User: A tryptophan sits on one strand of the site on this DUF3224 domain-containing protein. How does a nanobody meet it?

Target: MSTAEGTFDIDRWDDETYLDADGIKLGHVSVAKNFRGGLSGVSTARLLTAGGPVPTSAAYVAIERFVGAVDGVEGSFVLQHSAVMAGGSGDMSVRVVPDSGTGKLAGISGTLRIDKAADGTHSYRLEYEV

Starting nanobody: QVQLVESGGGLVQAGDSLRLSCAASGRTFSKYHMGWFRQALGKEREFVAVIDKSDGSTYYTDSVKGRFTISRDNAKNTVYLQMNSLKPEDTAVYYCARARSGFGVSGSGFGGVDYWGQGTQVTVSS

Co-folded model of the target and the binder:
Amino acid sequence: MSTAEGTFDIDRWDDETYLDADGIKLGHVSVAKNFRGGLSGVSTARLLTAGGPVPTSAAYVAIERFVGAVDGVEGSFVLQHSAVMAGGSGDMSVRVVPDSGTGKLAGISGTLRIDKAADGTHSYRLEYEV
Amino acid sequence: QVQLVESGGGLVQAGDSLRLSCAASGRTFSKYHMGWFRQALGKEREFVAVIDKSDGSTYYTDSVKGRFTISRDNAKNTVYLQMNSLKPEDTAVYYCARARSGFGVSGSGFGGVDYWGQGTQVTVSS
């Protein structure tokens, strides 16, 4: 089990509400990220989001494709996200999609943790095997 | 880089009013949901009020409904919290918060609060 960690910036965040009824908002988001550190490269993601009358209760799912290097090893892979939040906290799962690795990353598996610091910095920790 | 700076806190008596302000740096203020959270001594930070970026809809925690009003001025990059009929239980550090998709979508990477202010103390004596 290897670990790659670092930070990322969000370069693009295009959101759209596709249903707004009875205090429920459903949306989709197109996201672009720039990774630094153990992951060096870019990603794009699409999210489906749900929120309601309690602003701190929400959920999302996402598919995210990373292209770049993992600890200097070049390729691409796909991440799947699932999260349900209450009170601003909850469960989040981010996993490498099986057999989604390309190039020298063929066979990559693992999980990702994302944290956000008080200053807005996004940090990540990928635990992986190739 | 974004900074959120709260002001307007202080010591007041029960029944008084205060108005908090939060000034945000940057030029895309209108693209974000804004909100206020508070943290009393020995307690976890709790949601107080939010204002939606798109339609200006507001939401409040039950304990402040009818007493607190959130508003925003996009020309001044500022969000306000008008606090009326203050009670001792409103005593807390009040934090301004910003979010892209909503305060509950994710706290760790895809939405949720992306920046917090440093906080301003509100103390309500009986």
């Amino acid at each position: 089990m290897s670990t790659a960690e670092g930070t990322f910036d969000i370069d693009r965040w295009d959101d759209e509400t596709y249903l707004d009824a009875d205090g429920i908002k459903l949306g989709h988001v197109s996201v672009a990220k720039n990774f630094r550190g153990g992951l060096s490269g870019v990603s794009t993601a699409r999210l489906l989001t749900a929120g309601g009358p309690v602003p701190t209760s929400a959920a999302y799912v996402a598919i995210e494709r990373f292209v770049g290097a993992v600890d200097g090893v070049e390729g691409s892979f796909v991440l799947q996200h699932s999260a349900v939040m209450a009170g601003g906290s909850g469960d989040m799962s981010v996993r490498v999609v099986p057999d989604s690795g390309t190039g020298k990353l063929a066979g990559i598996s693992g999980t990702l943790r994302i944290d956000k610091a008080a200053d807005g910095t996004h940090s990540y920790r990928l635990e992986y095997e190739v | 880089q974004v900074q959120l700076v709260e002001s307007g806190g202080g010591l007041v008596q029960a029944g008084d009013s205060l108005r908090l302000s939060c000034a945000a740096s940057g030029r895309t203020f209108s693209k974000y949901h804004m909100g206020w959270f508070r943290q009393a001594l020995g307690k976890e930070r709790e949601f107080v009020a939010v204002i939606d970026k798109s339609d200006g809809s507001t939401y409040y925690t039950d304990s402040v409904k009818g007493r607190f009003t959130i508003s925003r001025d996009n020309a001044k990059n500022t969000v306000y919290l008008q606090m009326n009929s203050l009670k001792p239980e409103d005593t807390a550090v009040y934090y301004c918060a910003r979010a892209r998709s909503g305060f509950g979508v994710s706290g760790s990477g895809f939405g949720g609060v992306d920046y917090w202010g440093q906080g301003t103390q509100v103390t309500v004596s009986s």

Advisor: The structures and binding effects here are all computed, and none is measured. Numbering runs sequentially along each chain rather than by an antibody scheme.

That tryptophan is the target's W13, and the binder's CDR3 rests against it. Binder framework and CDR2 residues cover the target's P55 loop, while CDR2 forms salt bridges with target D15 and K25.

User: What does R100Y/F103L do in the binder's CDR3?

Advisor: The pair is predicted to bind more weakly. R100 originally lies against target W13, and F103 grazes target P55 and T56. The variant has no reliable pose, so contacts cannot apportion the loss.

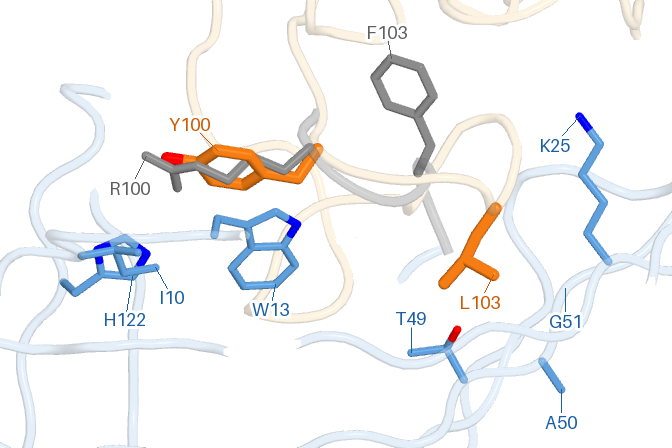
R100Y/F103L overlaid on the earlier pose near target I10, W13 and T49, with old side chains gray, new ones orange and target residues blue. Throughout, dashed lines are the polar contacts of just the one model drawn; the text goes by what most predictions agree on, which may be fewer bonds.

User: And R100Y alone?

Advisor: It also comes out behind in the prediction. Arginine's contact with target W13 gives way to an uncertain placement, suggesting that this loop does not readily accommodate the stiffer ring. The start remains the incumbent, the best design so far.

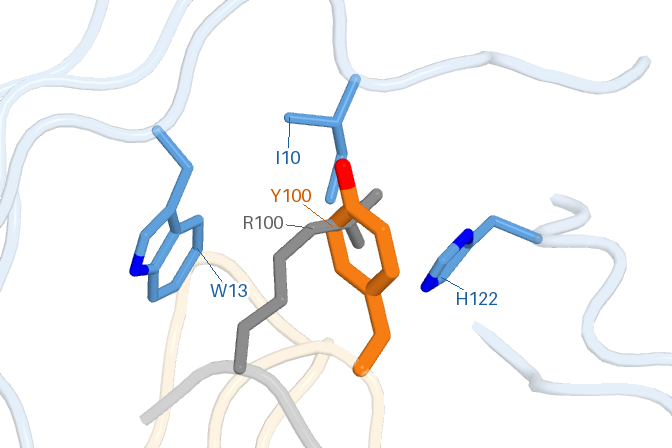
R100Y with target I10, W13 and H122.

User: What about S101P/V105M, also in CDR3?

Advisor: This variant is predicted to bind more tightly and becomes the incumbent. S101 touches and hydrogen-bonds to target W13; P101 bonds to it through the backbone and also reaches D15. V105 lies against target A58 and Y60, whereas M105 meets P55 and takes over binder G104's backbone bond to it.

The pose shifts, bringing binder F103 onto target W13 and L47. Proline may organize the loop, but this trial cannot separate the edits.

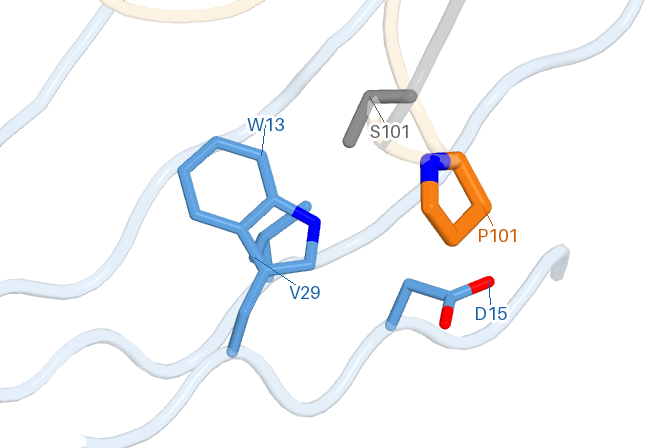
S101P with target W13, D15 and V29.

User: How does G111F fare?

Advisor: The prediction is about level, so the incumbent stays. This CDR3 glycine's backbone bond to target K116 is exchanged for ring contacts with A58, Y60, A83 and M85. The pose moves and binder F103 leaves target L47, so gains and losses plausibly cancel.

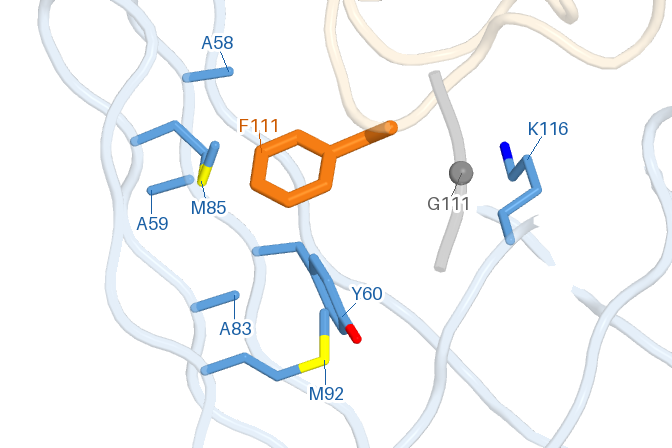
G111F with target A58, Y60, A83, M85 and K116.

User: And G102I/F103N?

Advisor: Much weaker binding is predicted, with no dependable pose. In the incumbent, G102's backbone bonds to target T49, and F103 nestles against W13, L47, T49 and Y60. Isoleucine could restrict the backbone, and polar asparagine could suit that largely hydrophobic patch poorly; either might be responsible.

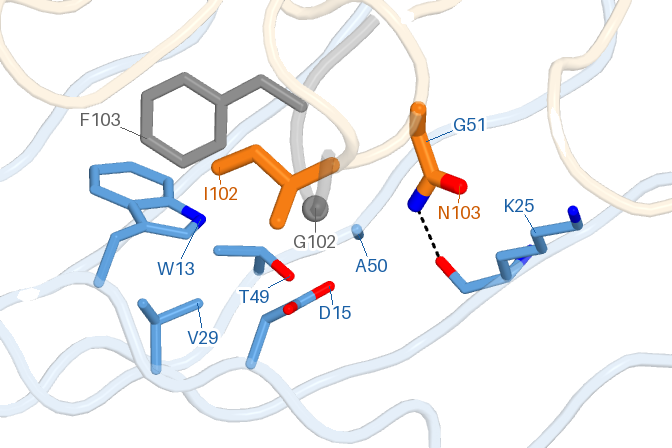
G102I/F103N with target W13, V29 and T49.

User: What does R100Y do on the current incumbent?

Advisor: Here it comes out ahead in the prediction and is kept. Tyrosine touches target I10 and W13, as arginine does in this background. Binder S106 gains a hydrogen bond to target G88's backbone, while G102 and F103 lose T49. Since the same edit hurts the starting design, the ring probably suits this surface only with the loop rearranged by S101P/V105M.

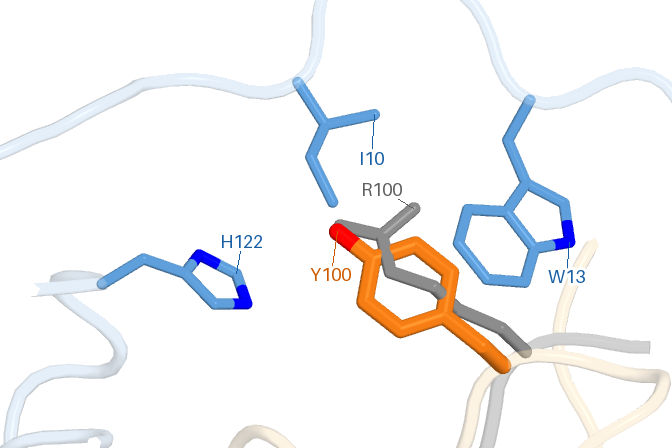
R100Y with target I10, W13 and H122.

User: What if M105V restores the valine?

Advisor: The variant falls far behind in the prediction. Methionine supplies contact and a backbone bond with target P55; valine yields no trustworthy pose. Its branching near the backbone may disfavor the loop's present shape.

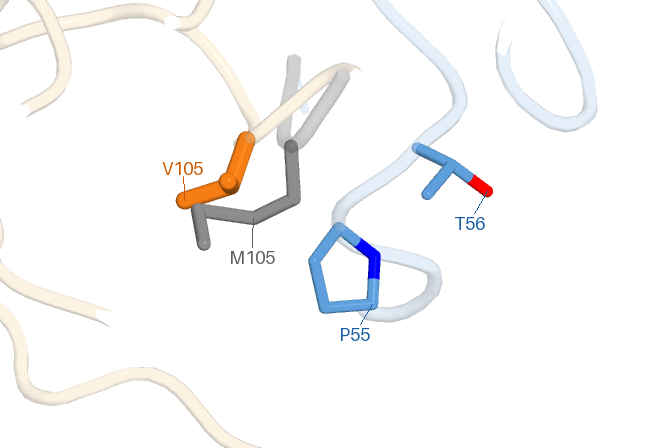
M105V with target P55 and T56.

User: And F103L by itself?

Advisor: It is predicted to bind more tightly and is carried forward. Leucine retains phenylalanine's contacts with target W13 and Y60 but drops L47, and binder Y115 eases off target D119. Those losses do not explain the gain, though a smaller hydrophobic group may fit more comfortably.

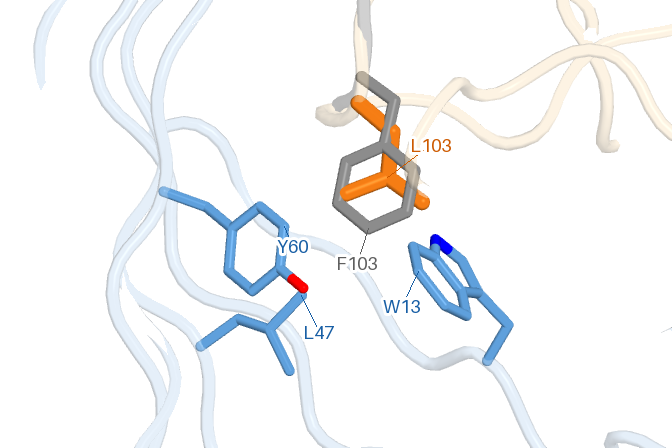
F103L with target W13, L47 and Y60.

User: What happens with P101S?

Advisor: Predicted binding is far weaker. Proline touches target D15 and bonds through its backbone to W13, while serine leaves the pose unresolved. Serine could offer the same backbone oxygen, so proline's rigidity is probably what matters.

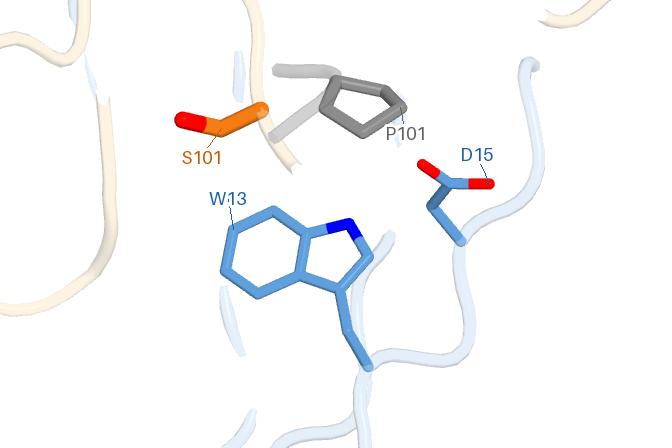
P101S with target W13 and D15.

User: How about S108P, further along CDR3?

Advisor: That lands far behind in the prediction. Serine brushes target M85 and G88, and proline only G88. So small a contact change explains little; proline may impose an unsuitable bend here.

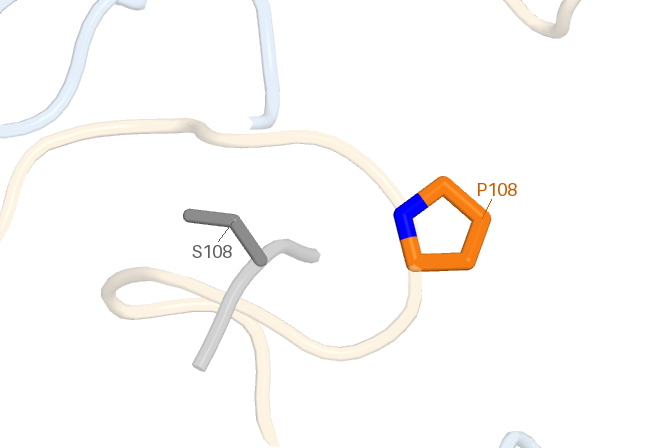
S108P, with the old binder overlaid on the new pose and no target residue close enough to draw.

User: And P101V/Y115G?

Advisor: The pair is predicted to bind much more weakly, and its placement is uncertain. It removes the proline at target W13 and D15, along with a CDR3 tyrosine that skims D119. Losing proline's constraint would fit the serine result, but the glycine may contribute too.

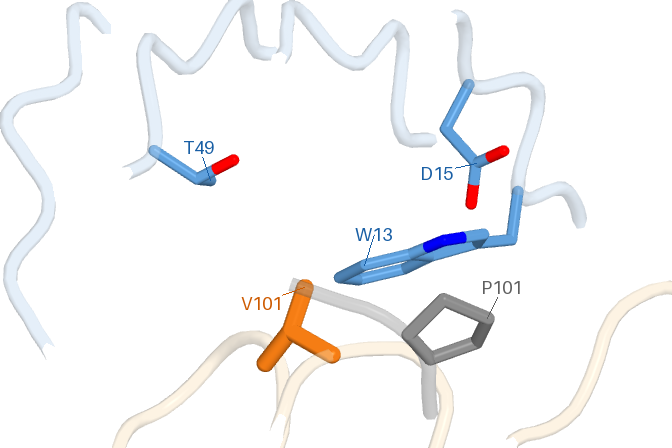
P101V with target W13, D15 and T49.

User: What does G104E/V113Y give?

Advisor: It trails by a wide margin in the prediction, without a credible pose. G104 sits lightly against target P55, A58 and M85, while V113's backbone bonds to K116. A charge beside that nonpolar surface or extra bulk at 113 could be the trouble; neither is isolated.

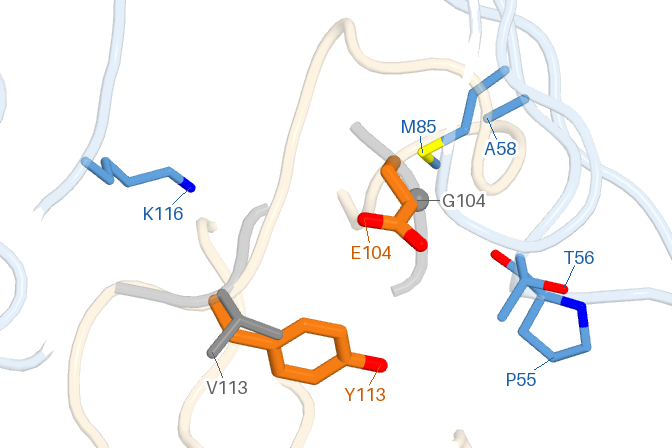
G104E/V113Y overlaid on the earlier pose near target P55, A58, M85 and K116.

User: What about D52E/S108N?

Advisor: Tighter binding is predicted, making this the incumbent. In CDR2, the longer glutamate preserves aspartate's salt bridge with target K25. In CDR3, asparagine turns serine's glancing contact into a hydrogen bond with target G88's backbone. That bond is a plausible benefit, though the edits share the credit.

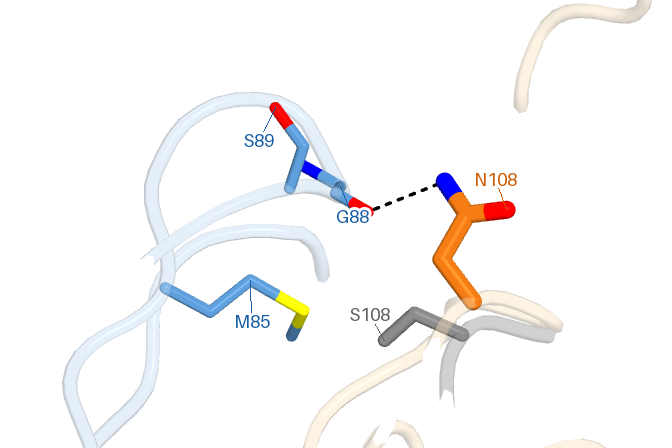
S108N with target M85, G88 and S89.

User: And M105V in this background?

Advisor: Again, it is predicted to bind far more weakly. Methionine's contact and backbone bond with target P55 are replaced by no well-defined pose, reinforcing the inference that the remodelled loop depends on it.

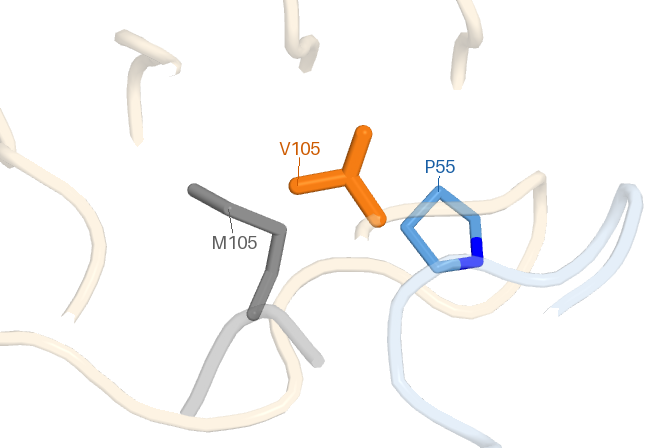
M105V overlaid on the earlier pose near target P55.

User: How does D114L do?

Advisor: It comes out far behind in the prediction. The CDR3 aspartate hardly reaches target D119 and G120, whereas leucine lies along I10, D11, R12 and W13 in a shifted pose. Binder H33 gains target D15, but binder F47 and V50 leave the P55 loop, a loss that appears to outweigh the new contacts.

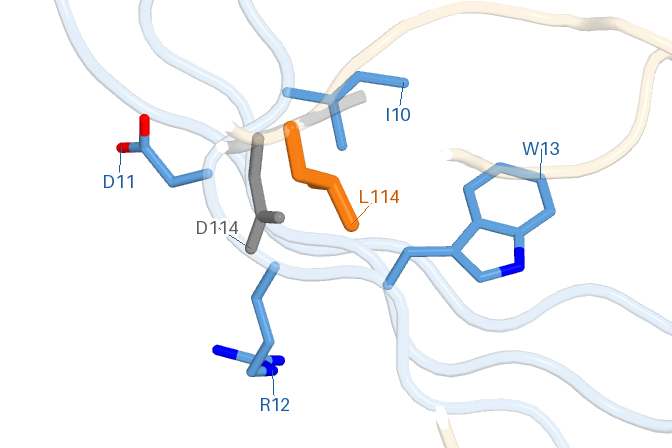
D114L, with the old binder overlaid on the new pose, near target I10, D11, R12 and W13.

User: Which design is best overall?

Advisor: The one carrying D52E/R100Y/S101P/F103L/V105M/S108N. It is predicted to bind far more tightly than the start, with a confidently modelled interface.

Final nanobody: QVQLVESGGGLVQAGDSLRLSCAASGRTFSKYHMGWFRQALGKEREFVAVIEKSDGSTYYTDSVKGRFTISRDNAKNTVYLQMNSLKPEDTAVYYCARAYPGLGMSGNGFGGVDYWGQGTQVTVSS

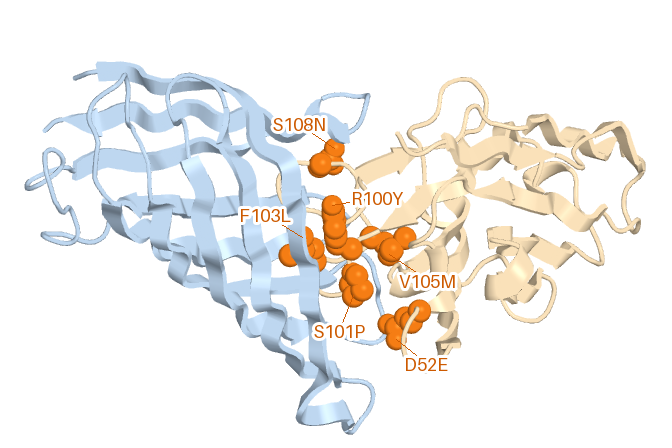
The final complex, with the target pale blue, the binder pale orange and side chains that differ from the start as orange spheres.

User: What does this target want from a binder?

Advisor: The predictions favor a shaped CDR3 around target W13, with proline at binder 101 and, in that setting, tyrosine at 100 and leucine at 103. The target's P55 loop is best covered by binder F47, V50, Y59 and the unbranched M105.

Binder F110 adds hydrophobic contact around target A83, M85 and M92. Polar S106 and N108 bond to target G88's backbone, and the backbones of G111 and V113 hold target K116. In CDR2, acidic E52 and D55 pair with target K25, and basic K53 with D15.

The predictions disfavor undoing P101 or M105, placing proline at 108, and the pairs G102I/F103N and G104E/V113Y. They also argue against new hydrophobic contact that draws the binder off the P55 loop, as leucine at 114 does.